Scientist: The target is a winged helix-turn-helix transcriptional regulator from Actinomycetes, possibly just one domain of it. The site is mostly helical, with adjoining loops, and mixes hydrophobic and charged residues.

The target sequence is: MSSAPTAPPEWESVSEMFGSLASPLRVGIIALLLERAMSVAELVDALAVTQPLVSHHLRILREHCLVTGERSGRRVVYRLMDDHVGHIVADALKHAEEHAHRDGVPERSTPDLKESP

The starting binder, a nanobody, is: DVQLVESGGGLVQAGGSLRLSCAASGFFFSVIYMYWGRQAPGKGREWVSGINGFNGATAYASSVKGRFTISRDNAKNTLYLQMNNLKPEDTALYYCVKSFKGPSSSTDVDSPDDYWGQGTQVTVSS

Co-folded model of the target and the binder:
């Protein structure tokens, strides 16, 4: 397949953003940061996972401009980069919640047909 | 708006059982650490049991371990506490609590960001 027929640059940026969200742990980090800003230690505690794992995923999120860290005394406090990130993840969580009690029947039989990764 | 509504309290004989429920709304229930706190007459608030939102891990105060079971139903946005083999010292006002801390850190009930419900009374007669 040649790359001549390419998506607009902004569609590719959006695609990469959703790719960086394709991790339950990264979704969990953002969902917690929706509620308030948190340090690495607070995120480790809330998620009950190891600090290297949280730090790894925060680096990925920061590299994709989804979170930002700010030094506060001896520690870095993380927050969402902007309200857009918050709205996207909040809406995705709401959507998933609303469809959780629908059994895994027909809703899933259609939309995954795209050429997605 | 965050809302936590506890129910299921009542009067029960020692050795009996009760199941508390907490209907939650106004936040992303499935990702948030939730716990039950209680306050006995004339005493401070005490952490009882917590459940992590992300992985479902549970923890219990030593005084209730083996007798109480915390659970959550994300489809109903409801937190539960099954209380078996109740003792007079379990008599308290029981609160559902939304927290940003995990089980190991949230055994303290002093976190300023915790949101407490109105509570449901449990009275265990001897």
């Amino acid at each position: 397949m040649s790359s001549a027929p390419t998506a607009p640059p902004e569609w590719e940026s959006v695609s990469e953003m959703f790719g960086s969200l394709a991790s339950p742990l990264r979704v969990g980090i953002i969902a917690l940061l929706l509620e308030r800003a948190m340090s690495v230690a607070e995120l480790v505690d809330a998620l009950a996972v190891t600090q290297p794992l949280v730090s790894h995923h925060l680096r990925i999120l920061r590299e994709h401009c989804l979170v930002t860290g700010e030094r506060s005394g001896r520690r870095v406090v993380y927050r969402l980069m902007d309200d857009h990130v918050g709205h996207i993840v909040a809406d995705a969580l709401k959507h998933a919640e609303e469809h959780a009690h629908r059994d895994g029947v027909p809703e899933r039989s259609t939309p995954d047909l795209k050429e997605s990764p | 708006d965050v809302q936590l509504v506890e129910s299921g309290g009542g009067l029960v004989q020692a050795g009996g059982s009760l199941r508390l429920s907490c209907a939650a709304s106004g936040f992303f229930f499935s990702v948030i650490y939730m716990y039950w706190g209680r306050q006995a007459p004339g005493k401070g608030r005490e952490w009882v049991s917590g459940i992590n939102g992300f992985n479902g891990a549970t923890a219990y105060a030593s005084s209730v371990k083996g007798r109480f079971t915390i659970s959550r139903d994300n489809a109903k946005n409801t937190l539960y506490l099954q209380m078996n083999n109740l003792k007079p010292e379990d008599t308290a006002l029981y609160y559902c609590v939304k927290s940003f801390k995990g089980p190991s850190s949230s055994t303290d009930v002093d976190s300023p960001d915790d949101y407490w419900g109105q509570g449901t009374q449990v009275t265990v007669s001897s």

Colleague: All structures and binding outcomes here are computed rather than measured. Numbering runs sequentially along each chain, without an antibody scheme.

Scientist: Binder F27, in CDR1, grazes target E35. Is the F27I design better, worse, or the same for binding?

Colleague: Worse, by prediction, so the starting design stays as the parent sequence, the best so far. No reliable pose emerges to explain why.

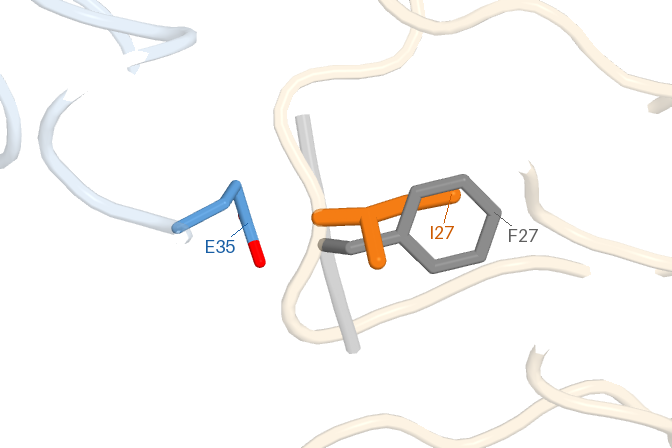
F27I is shown with target E35, the old side chain gray, the new one orange and the target blue. Dashes in these pictures mark polar contacts in a single prediction; the text follows the consensus of the predictions, so the two can differ.

Scientist: Binder F100, in CDR3, rests against target E35 and R36. Does F100L raise, lower, or preserve binding?

Colleague: It raises predicted binding and joins the parent sequence. Leucine meets the same residues while the pose shifts, so a smaller hydrophobic group may fit better against their side-chain carbons.

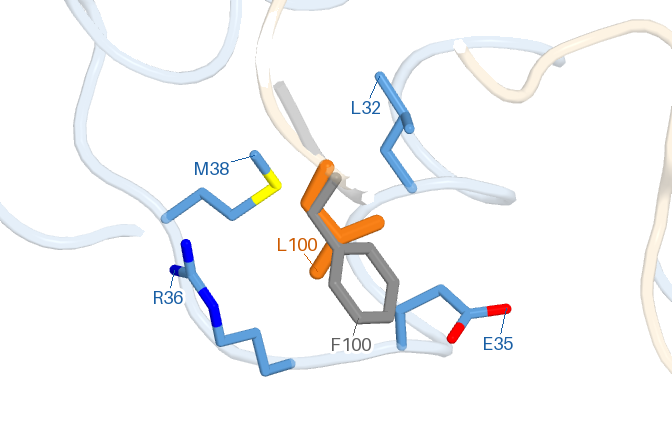
F100L is shown with target L32, E35, R36 and M38.

Scientist: Binder D113, in CDR3, lies against target R36 and forms a salt bridge with it. What's the effect of D113W?

Colleague: Negative, as modelled. Tryptophan still touches R36, and binder S104 gains a hydrogen bond to target D45, but these apparently cannot make up for the lost charge pair.

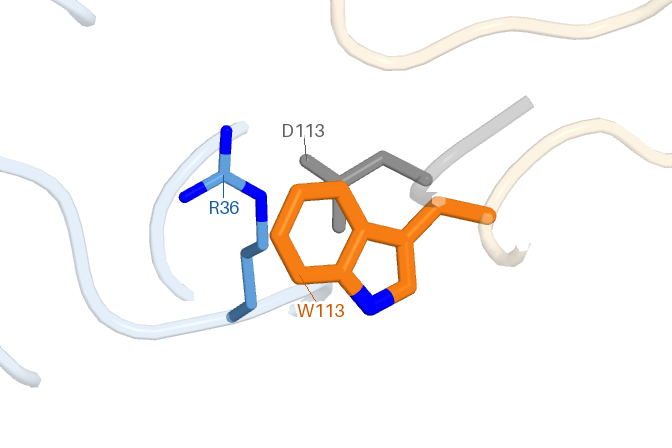
D113W is shown with target R36.

Scientist: D113N puts an amide in place of that salt-bridging carboxylate. Would you estimate that it improves, impairs, or maintains binding?

Colleague: It is expected to impair binding, and gives no dependable pose. Asparagine is close to aspartate in size, so both replacements suggest that the charge matters. D113 stays.

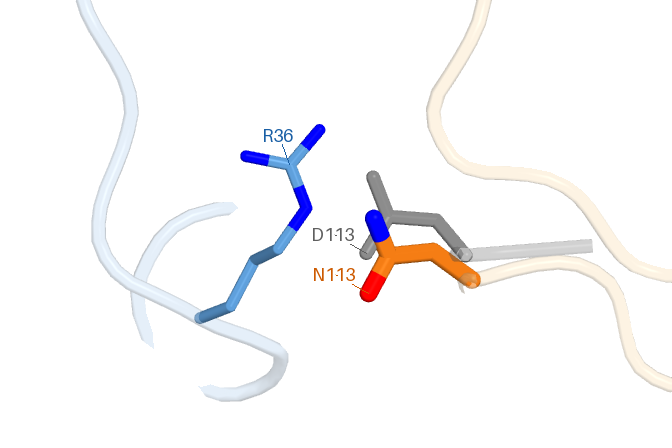
D113N is shown with target R36.

Scientist: Binder K98, in CDR3, makes a salt bridge with target E35. What's the likely effect of K98H?

Colleague: A large predicted loss in binding, so lysine remains. The pose is uncertain, but histidine, shorter and mostly neutral, probably cannot sustain the bridge.

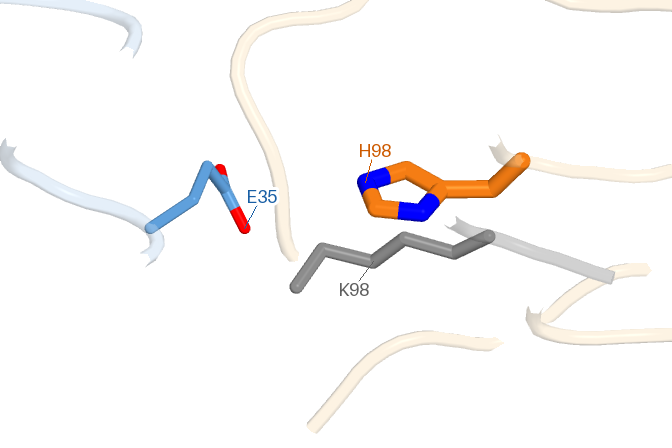
K98H is shown with target E35.

Scientist: Binder Y33, in CDR1, has no consistent target contact. Is Y33V better than the parent sequence, worse, or the same?

Colleague: Better in the predictions, and it is carried forward. Valine settles against target A46, although binder V31 loses touch with target G28. A compact side chain may fit beside the alanine where tyrosine cannot.

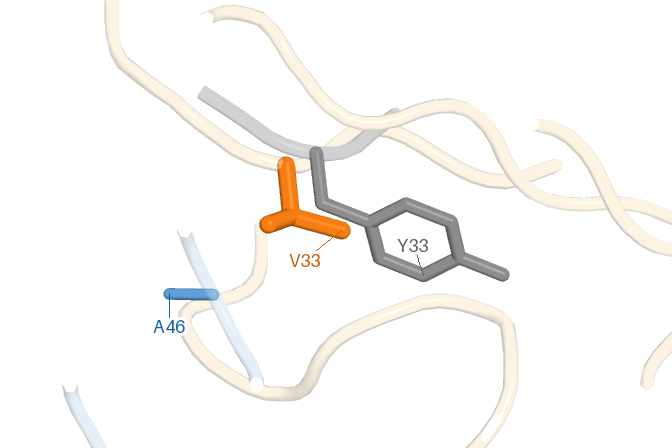
Y33V is shown with target A46.

Scientist: With L100 and V33 in the binder, F27 still only brushes target E35. Does F27I now raise, lower, or preserve binding?

Colleague: It lowers predicted binding sharply and is dropped. The pose moves, with isoleucine just reaching target E97. Phenylalanine may help shape CDR1, since its direct contact seems too slight to explain the loss.

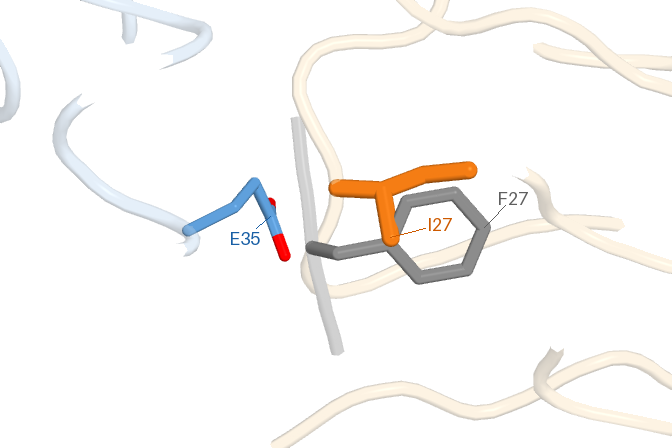
F27I is shown with target E35.

Scientist: Binder S105, in CDR3, hydrogen-bonds to target D45. What's the effect of S105G?

Colleague: Neutral: predicted binding is about the same, and the parent sequence keeps serine. Glycine only skims D45, so that hydrogen bond seems dispensable.

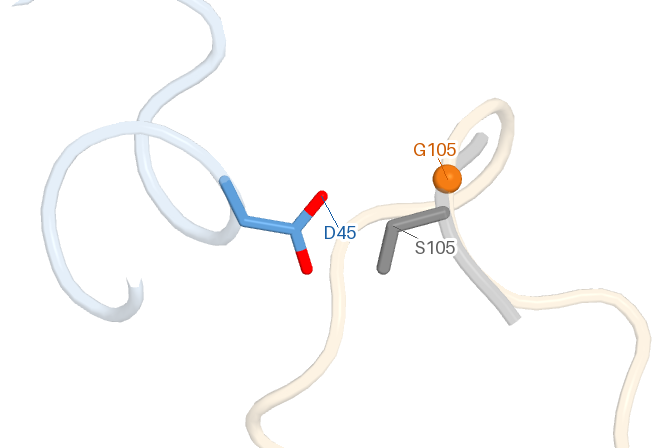
S105G is shown with target D45.

Scientist: F27W enlarges the binder ring that lightly touches target E35. Do you expect it to improve, impair, or maintain binding?

Colleague: It is predicted to impair binding severely, so F27 stays. Tryptophan leans on target L34, but binder I32 loses its contact with target E35. With isoleucine also faring poorly at 27, the loop may need phenylalanine's particular shape.

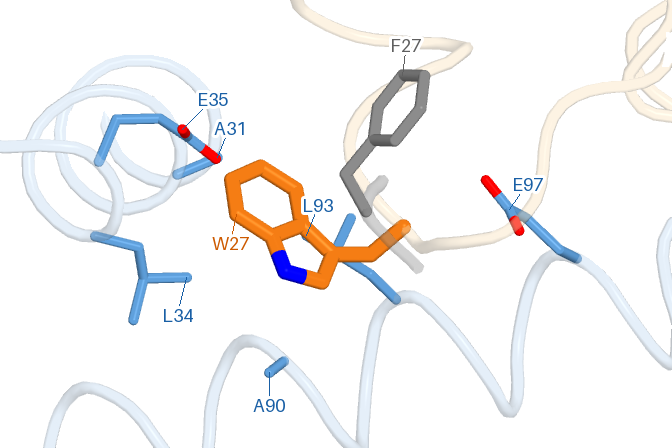
F27W is shown with target A31, L34, E35, A90, L93 and E97, the old binder laid onto the new pose.

Scientist: Binder F28, in CDR1, sits against target A90 and L93. What's the likely effect of F28D?

Colleague: A large loss in modelled binding, so it is discarded. Aspartate merely grazes target A31 and L93, though binder V31 regains target G28. A charged group probably suits this hydrophobic patch poorly.

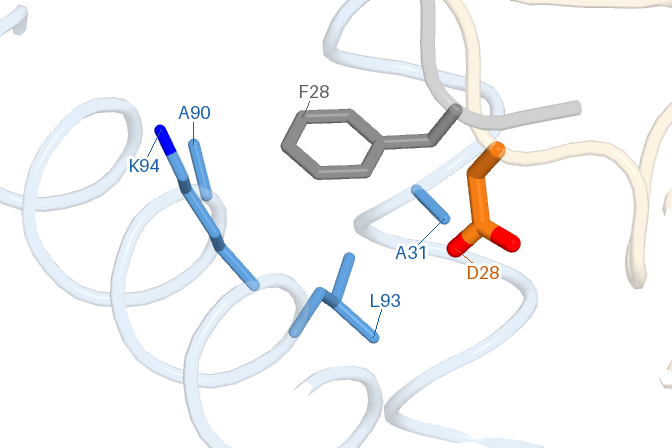
F28D is shown with target A31, A90, L93 and K94.

Scientist: Binder V33 contacts target A46. Is the V33I design better, worse, or the same?

Colleague: Worse, as computed, so valine remains. Isoleucine still meets A46, but the pose shifts. In CDR2, binder F54 loses target V49, and binder N55 loses its hydrogen bond to the backbone of target A48. Even one extra carbon may crowd this spot.

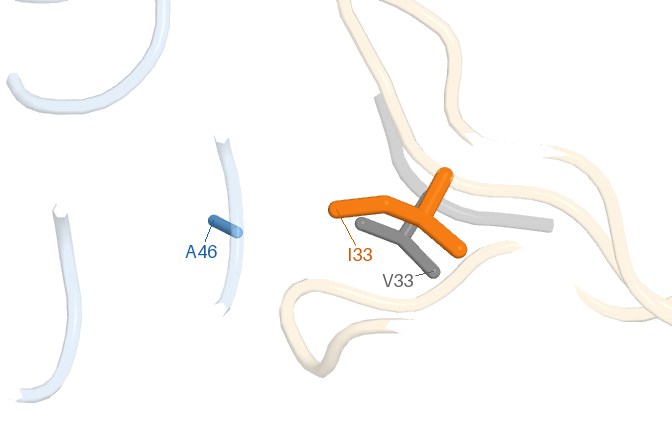
V33I is shown with target A46.

Scientist: Binder V31, in CDR1, rests on target A31. Does V31L raise, lower, or preserve binding?

Colleague: It lowers predicted binding and is left out. Leucine finds no lasting target contact, perhaps because its longer side chain cannot nestle where valine does.

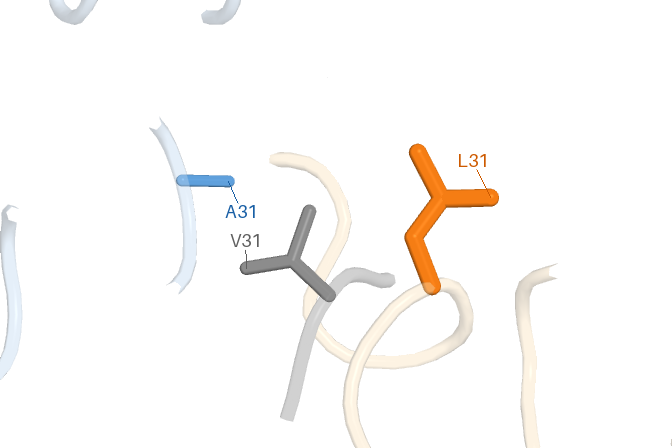
V31L is shown with target A31.

Scientist: Binder L100 lies against target E35 and R36. What does L100W do to binding?

Colleague: Negative, and strongly so in the predictions, so leucine stays. There is no trustworthy pose, but both aromatic residues trail leucine here, which suggests limited room.

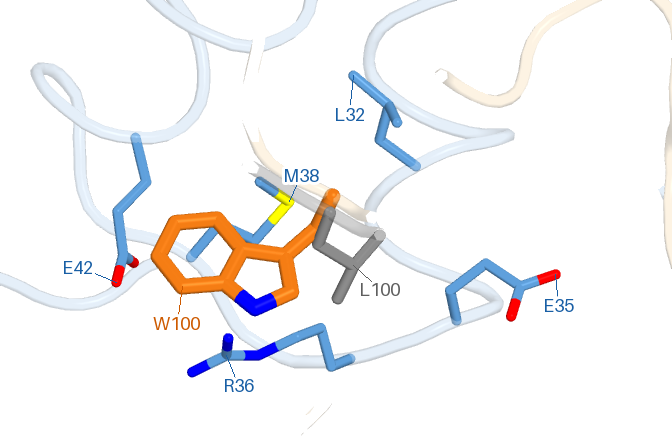
L100W is shown with target L32, E35, R36, M38 and E42.

Scientist: Binder I32, in CDR1, presses against target E35. Would you estimate that I32F improves, impairs, or maintains binding?

Colleague: It is expected to improve binding, and enters the parent sequence. Phenylalanine also meets E35, so the contacts alone don't explain the gain. Its flat ring may cover more of the glutamate's carbon chain.

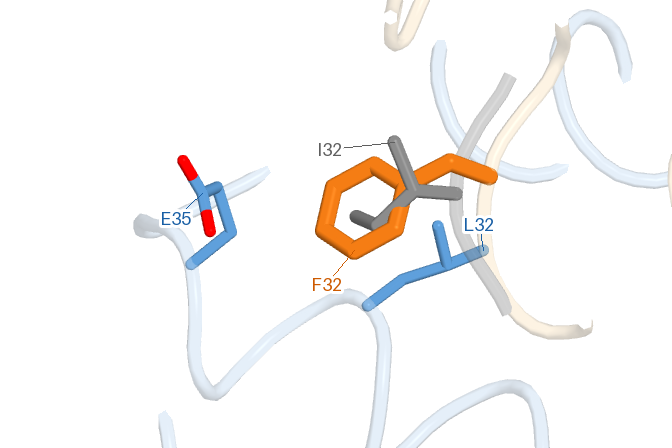
I32F is shown with target L32 and E35.

Scientist: Binder S111, in CDR3, makes no regular contact with the target. What's the likely effect of S111D?

Colleague: A predicted loss in binding, so serine is retained. Aspartate makes no regular contact either, but binder N52, in CDR2, loses its hydrogen bond to the backbone of target L47. The added charge may disturb the loops indirectly.

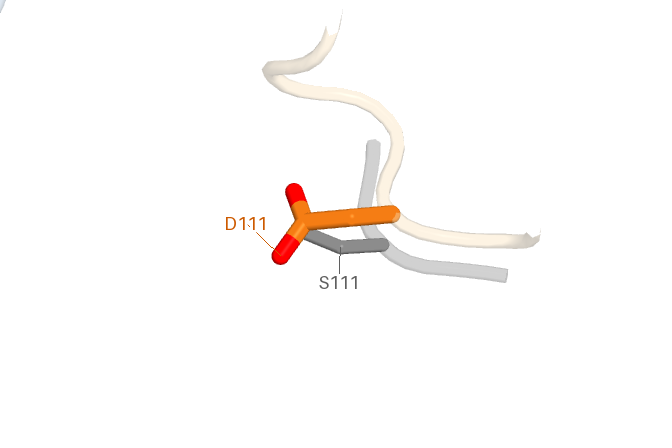
S111D is shown, with no target residue close enough to be drawn.

Scientist: Binder F32 rests on target E35. Is F32R better, worse, or the same?

Colleague: Far worse, by prediction. Arginine touches E35 and forms a salt bridge with it, but the pose changes. Binder F28 gains target L34, while binder V31 loses target L32 and binder L100 loses E35. The new charge pair apparently cannot offset the disrupted packing.

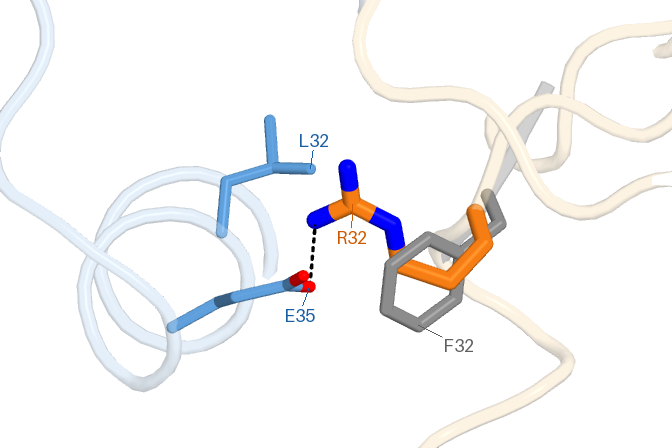
F32R is shown with target L32 and E35.

Scientist: Which design is best overall?

Colleague: The one carrying I32F, Y33V and F100L. Its predicted binding is far better than the starting design's, and its interface is modelled with moderate confidence.

Its sequence is: DVQLVESGGGLVQAGGSLRLSCAASGFFFSVFVMYWGRQAPGKGREWVSGINGFNGATAYASSVKGRFTISRDNAKNTLYLQMNNLKPEDTALYYCVKSLKGPSSSTDVDSPDDYWGQGTQVTVSS

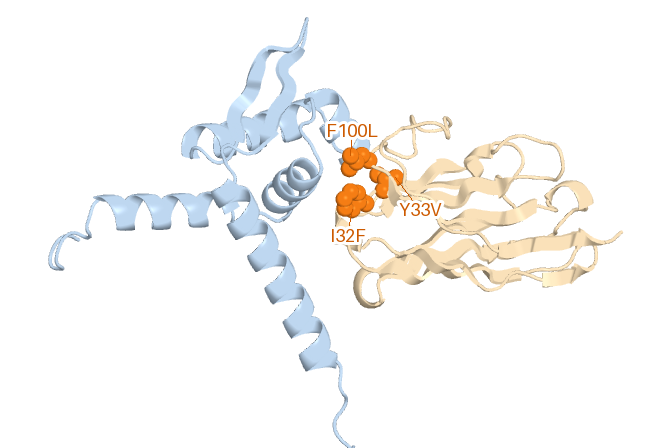
The final complex is shown with the target pale blue, the binder pale orange and the side chains changed by I32F, Y33V and F100L as orange spheres.

Scientist: What does this target want from a binder?

Colleague: The predictions favor closely fitted hydrophobic side chains: binder F28 against target A90, L93 and K94, small valines at binder 31 and 33 against target A31 and A46, and binder F32 and L100 around target E35. They also favor two charge pairs, binder K98 with target E35 and binder D113 with target R36.

In CDR2, untested by replacement, binder F54 contacts target P24, L25, L47 and V49, while binder N52 and N55 hydrogen-bond to the target backbone. Target D45 accepts hydrogen bonds from the backbone of binder G102 and from binder S105, though the latter appears optional.

The predictions argue against extra bulk at binder 31, 33 and 100, aspartate at 28 or 111, arginine at 32, and losing the charge at 98 or 113. They also favor keeping binder F27, despite how little it touches the target.